# Shaping a minibinder for a Verrucomicrobiota histidine kinase

Our target was a histidine kinase from Verrucomicrobiota, possibly just one domain of it.

Target sequence: MNRHDTGTSLGLHRPAVEKSPREGIIPDLMTHRVLLVDDETDITELLAYNFRDAGYDVLTAADGMAAVSTAQRWLPEAIVLDLNLPGLDGFAVCEMLRVLPSTRDIPILMLTAFATDQSRRVGLQLGASAYLTKPFSPRDVVVRVTELVSHGKGDADVPA

Starting binder sequence: SRRRRRERIRLLIYLYRLIIERHEKEIADLRAEGEDEAARESIEVKEARIRRHRRVIRELERQL

In silico complex, binder last:
């Protein structure tokens, strides 16, 4: 009698019913989602490796509109956002995320090659949760995101 | 497609208008509370963003 299929078909990681060994039905109750927004593939791959090693589920976006749409669909628990993006700049991405109800409270860590006191204050005024400059240690980025997720969204403003 | 492109442009215009409205409200609130130095800096930032976003909206509208 096989009306109840218990297998995770196709190896998909989703809340799916499996007829046999543990598979896709287990919810990711301890997995945090992070969205990495940077057009430089080397950077997103390095960060994704470090976040996945720390237990995060990771998606990436290479431009601003992809970042906004992915955040709305996937609802990450934090966003790491590079300011130098093709097309829609990172400040505008931050502003858009803050006006949309579904993403309004998601912590945003901004990464930039150019951090002046002025640019950091502007980013925080536009809704960034924290700010780090390049070059950065990938471990430091993971630690800062973990702090933002743990302490409550949109609250931390301690600079790196 | 041209239809999908226009829908994306209209979404961007809508989002930029929402951002402008939020900044205008925040500026009004800051002025009502009295303008210390931090409030003045915040108002200047928001006004500059409003000006930029209005220009972007005009450019997007030309693409419709």

Every structure and binding effect here was computed, and none was measured.

## 1. L18F

We began with L18F, which was predicted to bind much more weakly. Leu18, in the binder's first helix, had rested against the target's Val99. With phenylalanine there, the binder could not be placed reliably, perhaps because the rigid ring was too bulky for that spot.

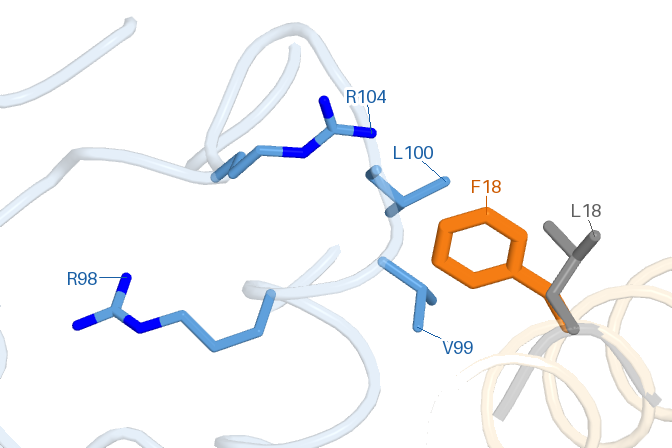
L18F laid onto the earlier design's pose, with the old side chain gray, the new one orange and target residues Arg98, Val99, Leu100 and Arg104 blue. Throughout, dashed lines are the polar contacts of just the one model drawn; the text counts only contacts that most of the models share.

## 2. R49W

The predicted effect of R49W was strongly negative. From the binder's second helix, Arg49 had formed salt bridges with the target's Asp89 and Glu95 while touching its Leu126. Tryptophan has no charge to offer those acids, which may be why no dependable complex emerged.

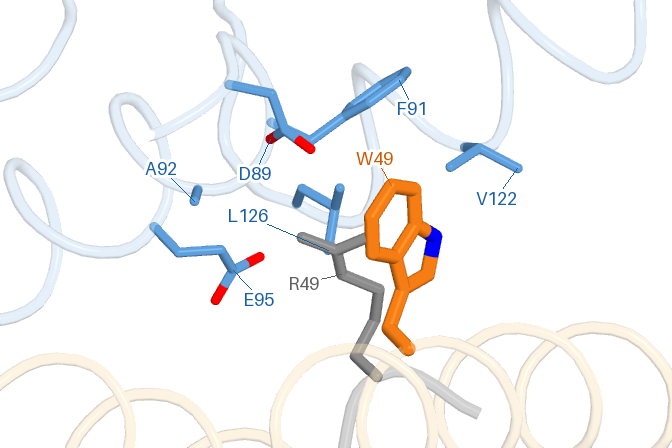
R49W with target residues including Asp89, Glu95 and Leu126.

## 3. K46D

With K46D, computed binding went down sharply. Lys46, in the second helix, had only grazed the target's Gln125, yet the aspartate design had no clear binding position. So faint a contact does not explain the loss.

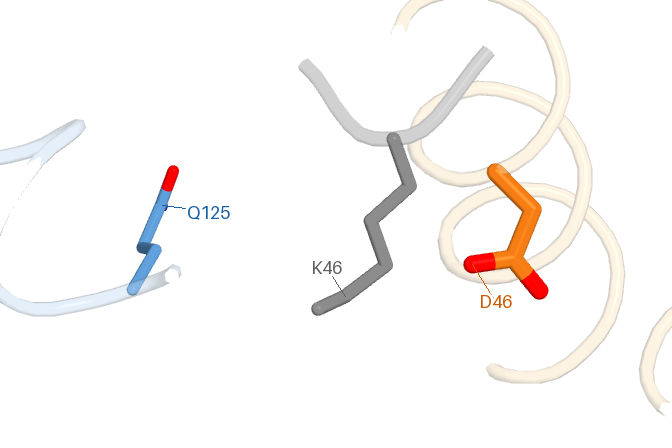
K46D beside the target's Gln125.

## 4. R22S

R22S was predicted to diminish binding. Arg22, in the first helix, had lain against the target's Arg98 and Val99 and hydrogen-bonded to the backbone of Arg98. Serine merely brushed Val99, so reach seemed to matter here.

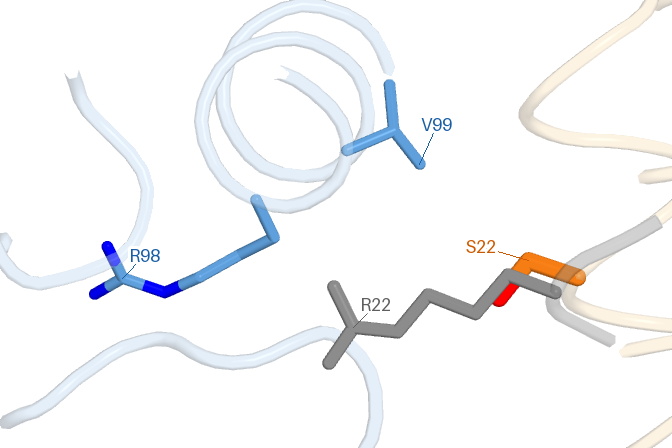
R22S with the target's Arg98 and Val99.

## 5. R49L

Back at position 49, R49L was predicted to bind far more weakly, and its placement was uncertain. Leucine could in principle suit the target's greasy Leu126, but it cannot replace the salt bridges to Asp89 and Glu95.

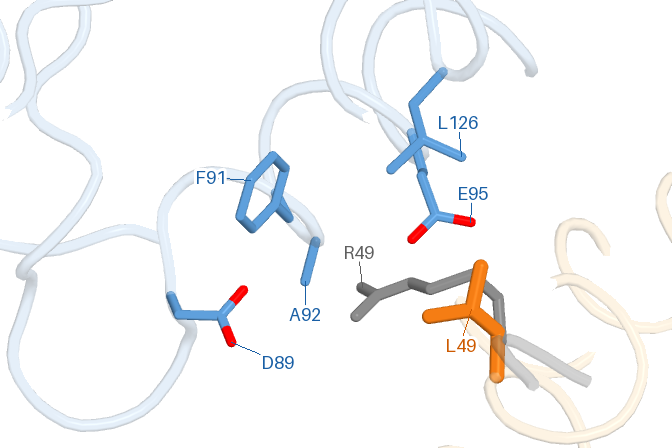
R49L with target residues including Asp89, Glu95 and Leu126.

## 6. R49H

For R49H, the predicted effect was strongly negative, again without a reliable complex. Histidine is polar, but short and mostly neutral. Taken together, the three replacements suggested that the target's acidic pair needed a long, positively charged partner.

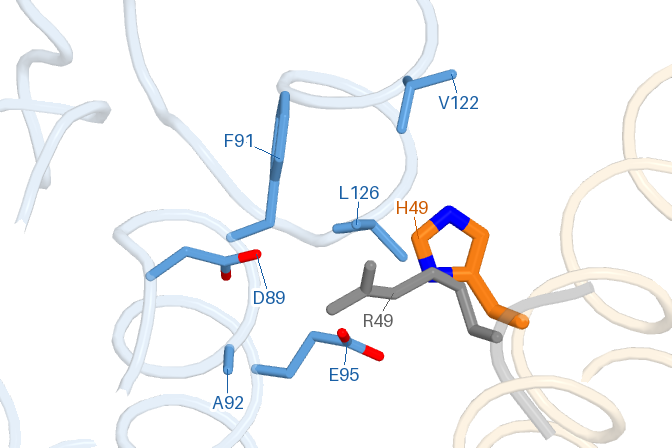
R49H among target residues including Asp89, Glu95 and Leu126.

## 7. E41K

Computed binding fell steeply with E41K. Glu41, in the second helix, had sat just within reach of the target's Arg121 and Gln125. The lysine design found no convincing position, possibly because it brought a positive charge toward Arg121.

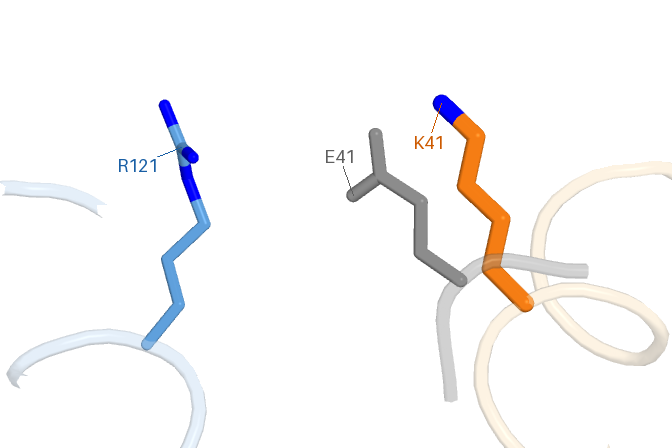
E41K near the target's Arg121.

## 8. E59R

E59R was predicted to boost binding greatly, and it became the working design. Neither glutamate nor arginine at this position, late in the second helix, kept any lasting contact with the target. An indirect effect of charge is conceivable, but the contacts do not explain the gain.

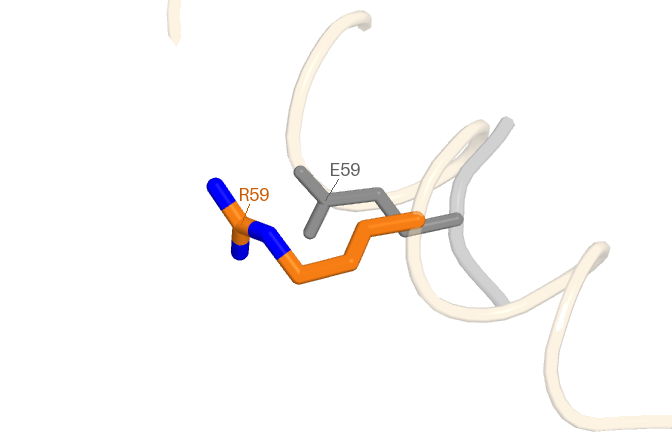
E59R, with no target residue close enough to be drawn.

## 9. E41T

On that new background, E41T was predicted to bind more weakly. In the working design, the binder's Glu41 now formed a salt bridge with the target's Arg121, whereas threonine made no persistent contact. Both this design and the lysine one pointed to the value of a negative charge here.

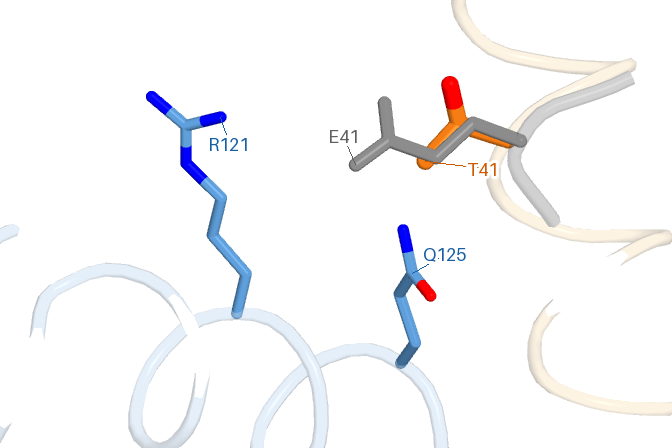
E41T with the target's Arg121 and Gln125.

## 10. V45Y

The mutation V45Y sent computed binding far down. Val45, in the second helix, had nestled against the target's Val122. Tyrosine kept that contact and added the target's Leu126, but the binder's Arg49 lost its own contact with Leu126. The ring may have crowded out an important neighbour.

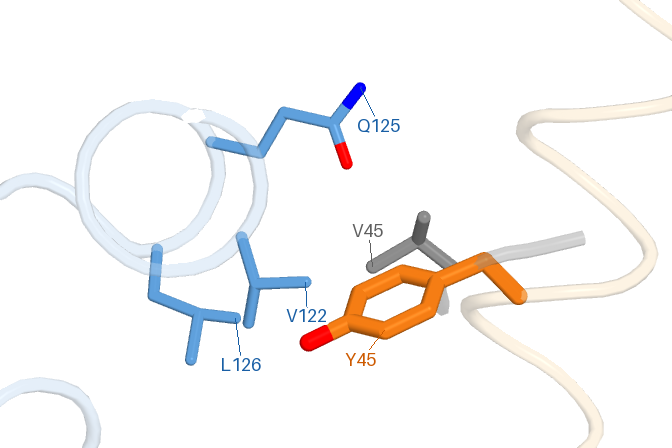
V45Y with the target's Val122, Gln125 and Leu126.

## 11. V45I

V45I was predicted to bind more tightly, and it joined E59R in the working design. Isoleucine kept the contact with the target's Val122 and also reached its Gln125. One extra carbon apparently filled the space better while preserving valine's branched, nonpolar character.

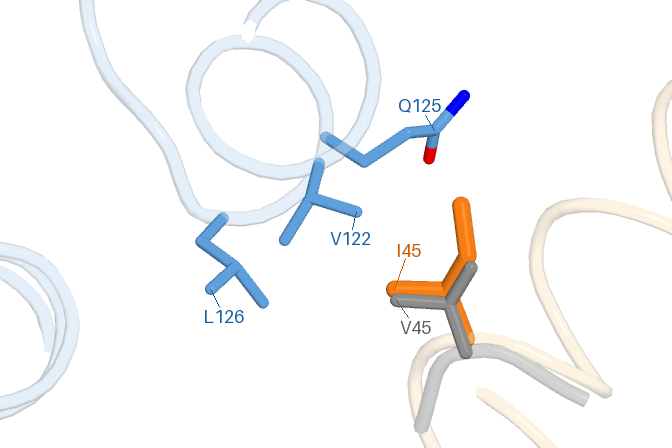
V45I with the target's Val122, Gln125 and Leu126.

## 12. I45F

The predicted effect of I45F was negative. Phenylalanine still met the target's Val122 but traded Gln125 for Leu126, and the binder's Ser42 lost its hydrogen bond to Gln125. Both rings tried here had reached Leu126 at the cost of another residue's contact, suggesting that the site suited a more compact side chain.

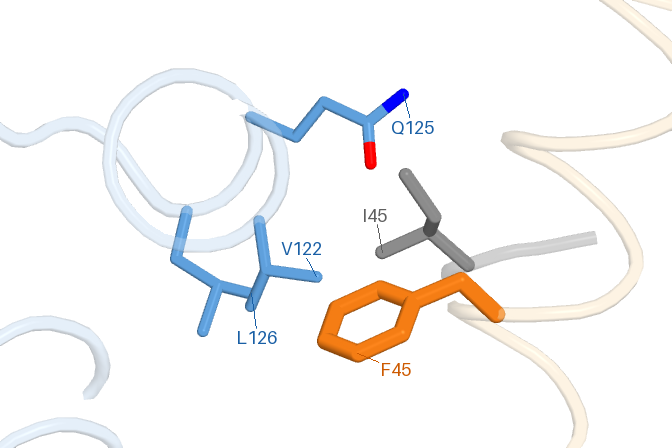
I45F with the target's Val122, Gln125 and Leu126.

## 13. L11Q + L12V + Y16N + I19M

Together, L11Q + L12V + Y16N + I19M were predicted to diminish binding severely. All four positions lay in the binder's first helix. Leu11 and Leu12 had touched the target's Met65, Tyr16 its Met96, and Ile19 its Glu95, Met96 and Val99.

The new design could not be positioned with any certainty. Putting polar amides in place of a leucine and an aromatic ring may have weakened this largely hydrophobic face, but no single mutation could be blamed.

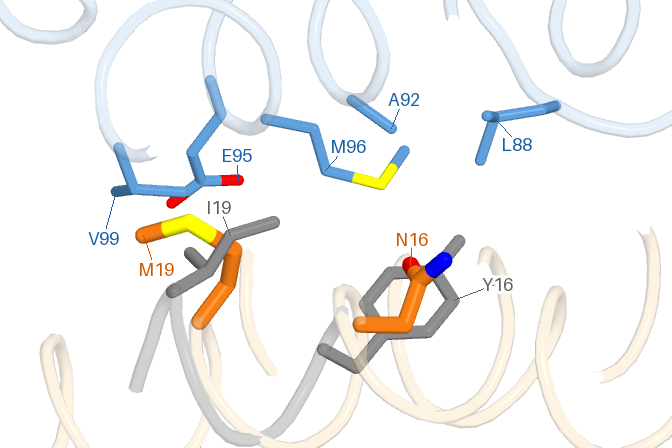
I19M and Y16N with target residues including Glu95, Met96 and Val99.

## 14. L11Y + L12Q + I19V + S42A

With L11Y + L12Q + I19V + S42A, computed binding went up, and all four mutations entered the working design. The binder's Tyr11 gave up leucine's contact with the target's Met65 and hydrogen-bonded to its Gln72. Gln12 still lay against Met65, and the smaller Val19 still met Glu95, Met96 and Val99.

In the second helix, Ala42 replaced serine's hydrogen bond to the target's Gln125 with simple packing, and the binder's Lys46 settled against Gln125 too. The new hydrogen bond from Tyr11 may have helped, but the credit belonged to the set as a whole.

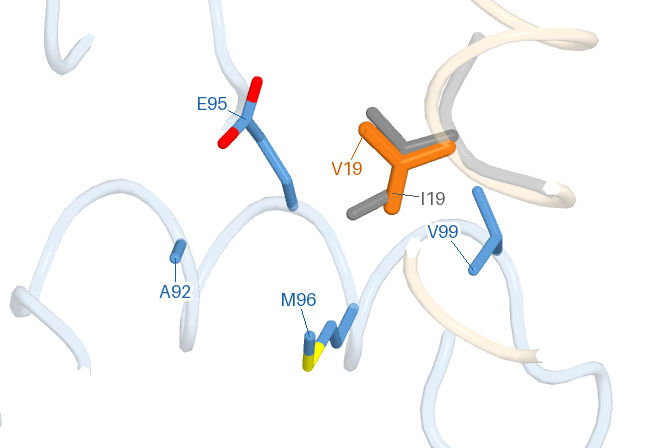
I19V with the target's Ala92, Glu95, Met96 and Val99.

## 15. L15A

L15A was predicted to bind much more weakly. Leu15, in the first helix, had spanned the target's Met96 and Leu100, while alanine reached only Met96. The binder's Arg22 also lost its packing against the target's Arg98, and both Ala42 and Ile45 came away from the target's Gln125. With losses on both helices, it seemed that leucine's bulk had helped seat the whole binder.

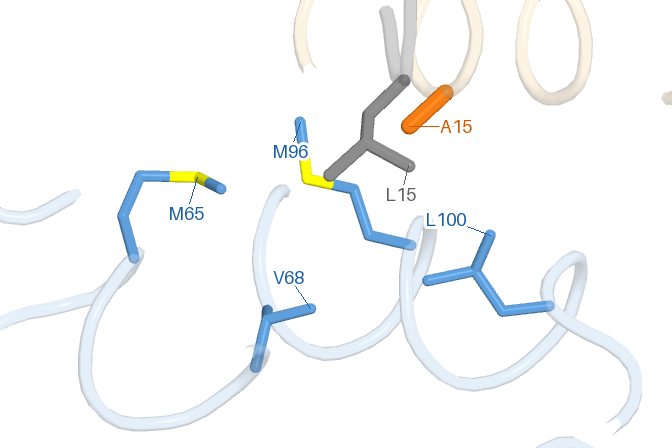
L15A with the target's Met65, Val68, Met96 and Leu100.

## 16. L18Q

L18Q left predicted binding about the same, and the working design kept its leucine. Glutamine still rested against the target's Val99, although the binder's Lys46 lost contact with the target's Gln125. Since a polar chain was tolerated, the earlier trouble with phenylalanine probably came from its size or shape.

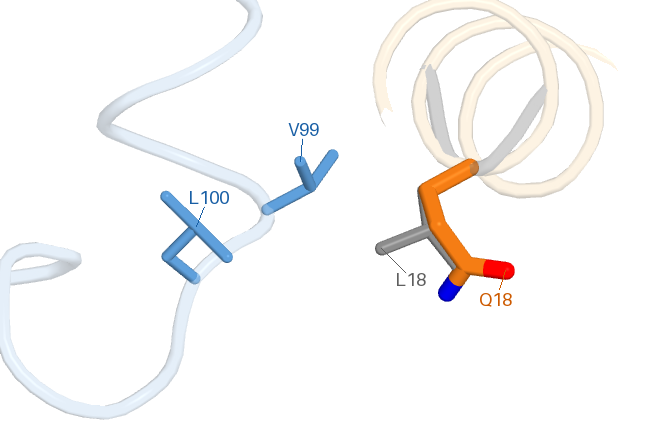
L18Q with the target's Val99 and Leu100.

## The final design

The best design came from step 14 and carried L11Y + L12Q + I19V + S42A + V45I + E59R. It was predicted to bind far more tightly than the start, with a confidently modelled interface.

Final binder sequence: SRRRRRERIRYQIYLYRLVIERHEKEIADLRAEGEDEAAREAIEIKEARIRRHRRVIRRLERQL

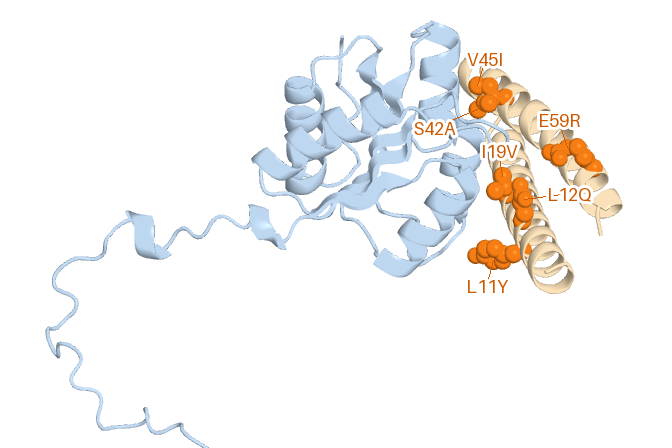
The final complex, with the target pale blue, the binder pale orange and the side chains that differ from the start as orange spheres.

## What this target wants from a binder

Along the binder's first helix, the predictions favored nonpolar cover for the target's Met96, Val99 and Leu100. Leu15 needed its bulk, with Tyr16 and Val19 alongside, while position 18 accepted leucine or glutamine. A long arginine was preferred to serine at 22, against the target's Arg98 and Val99. Tyr11, Gln12, Val19 and Ala42 were supported only as a group.

Along the second helix, the predictions favored matched charges: Arg49 for the target's Asp89 and Glu95, and Glu41 for its Arg121. The binder's Arg52 also paired with Asp89, and its His23 and His53 hydrogen-bonded to Glu95, though these three were never varied. Position 45 did best with a medium, branched hydrophobe, isoleucine, against the target's Val122 and Gln125. Arginine at 59 was strongly favored despite making no steady contact.

The predictions argued against aromatic rings at binder position 45, phenylalanine at 18, small side chains at 15 and 22, aspartate at 46, and giving up the charge of Glu41 or Arg49.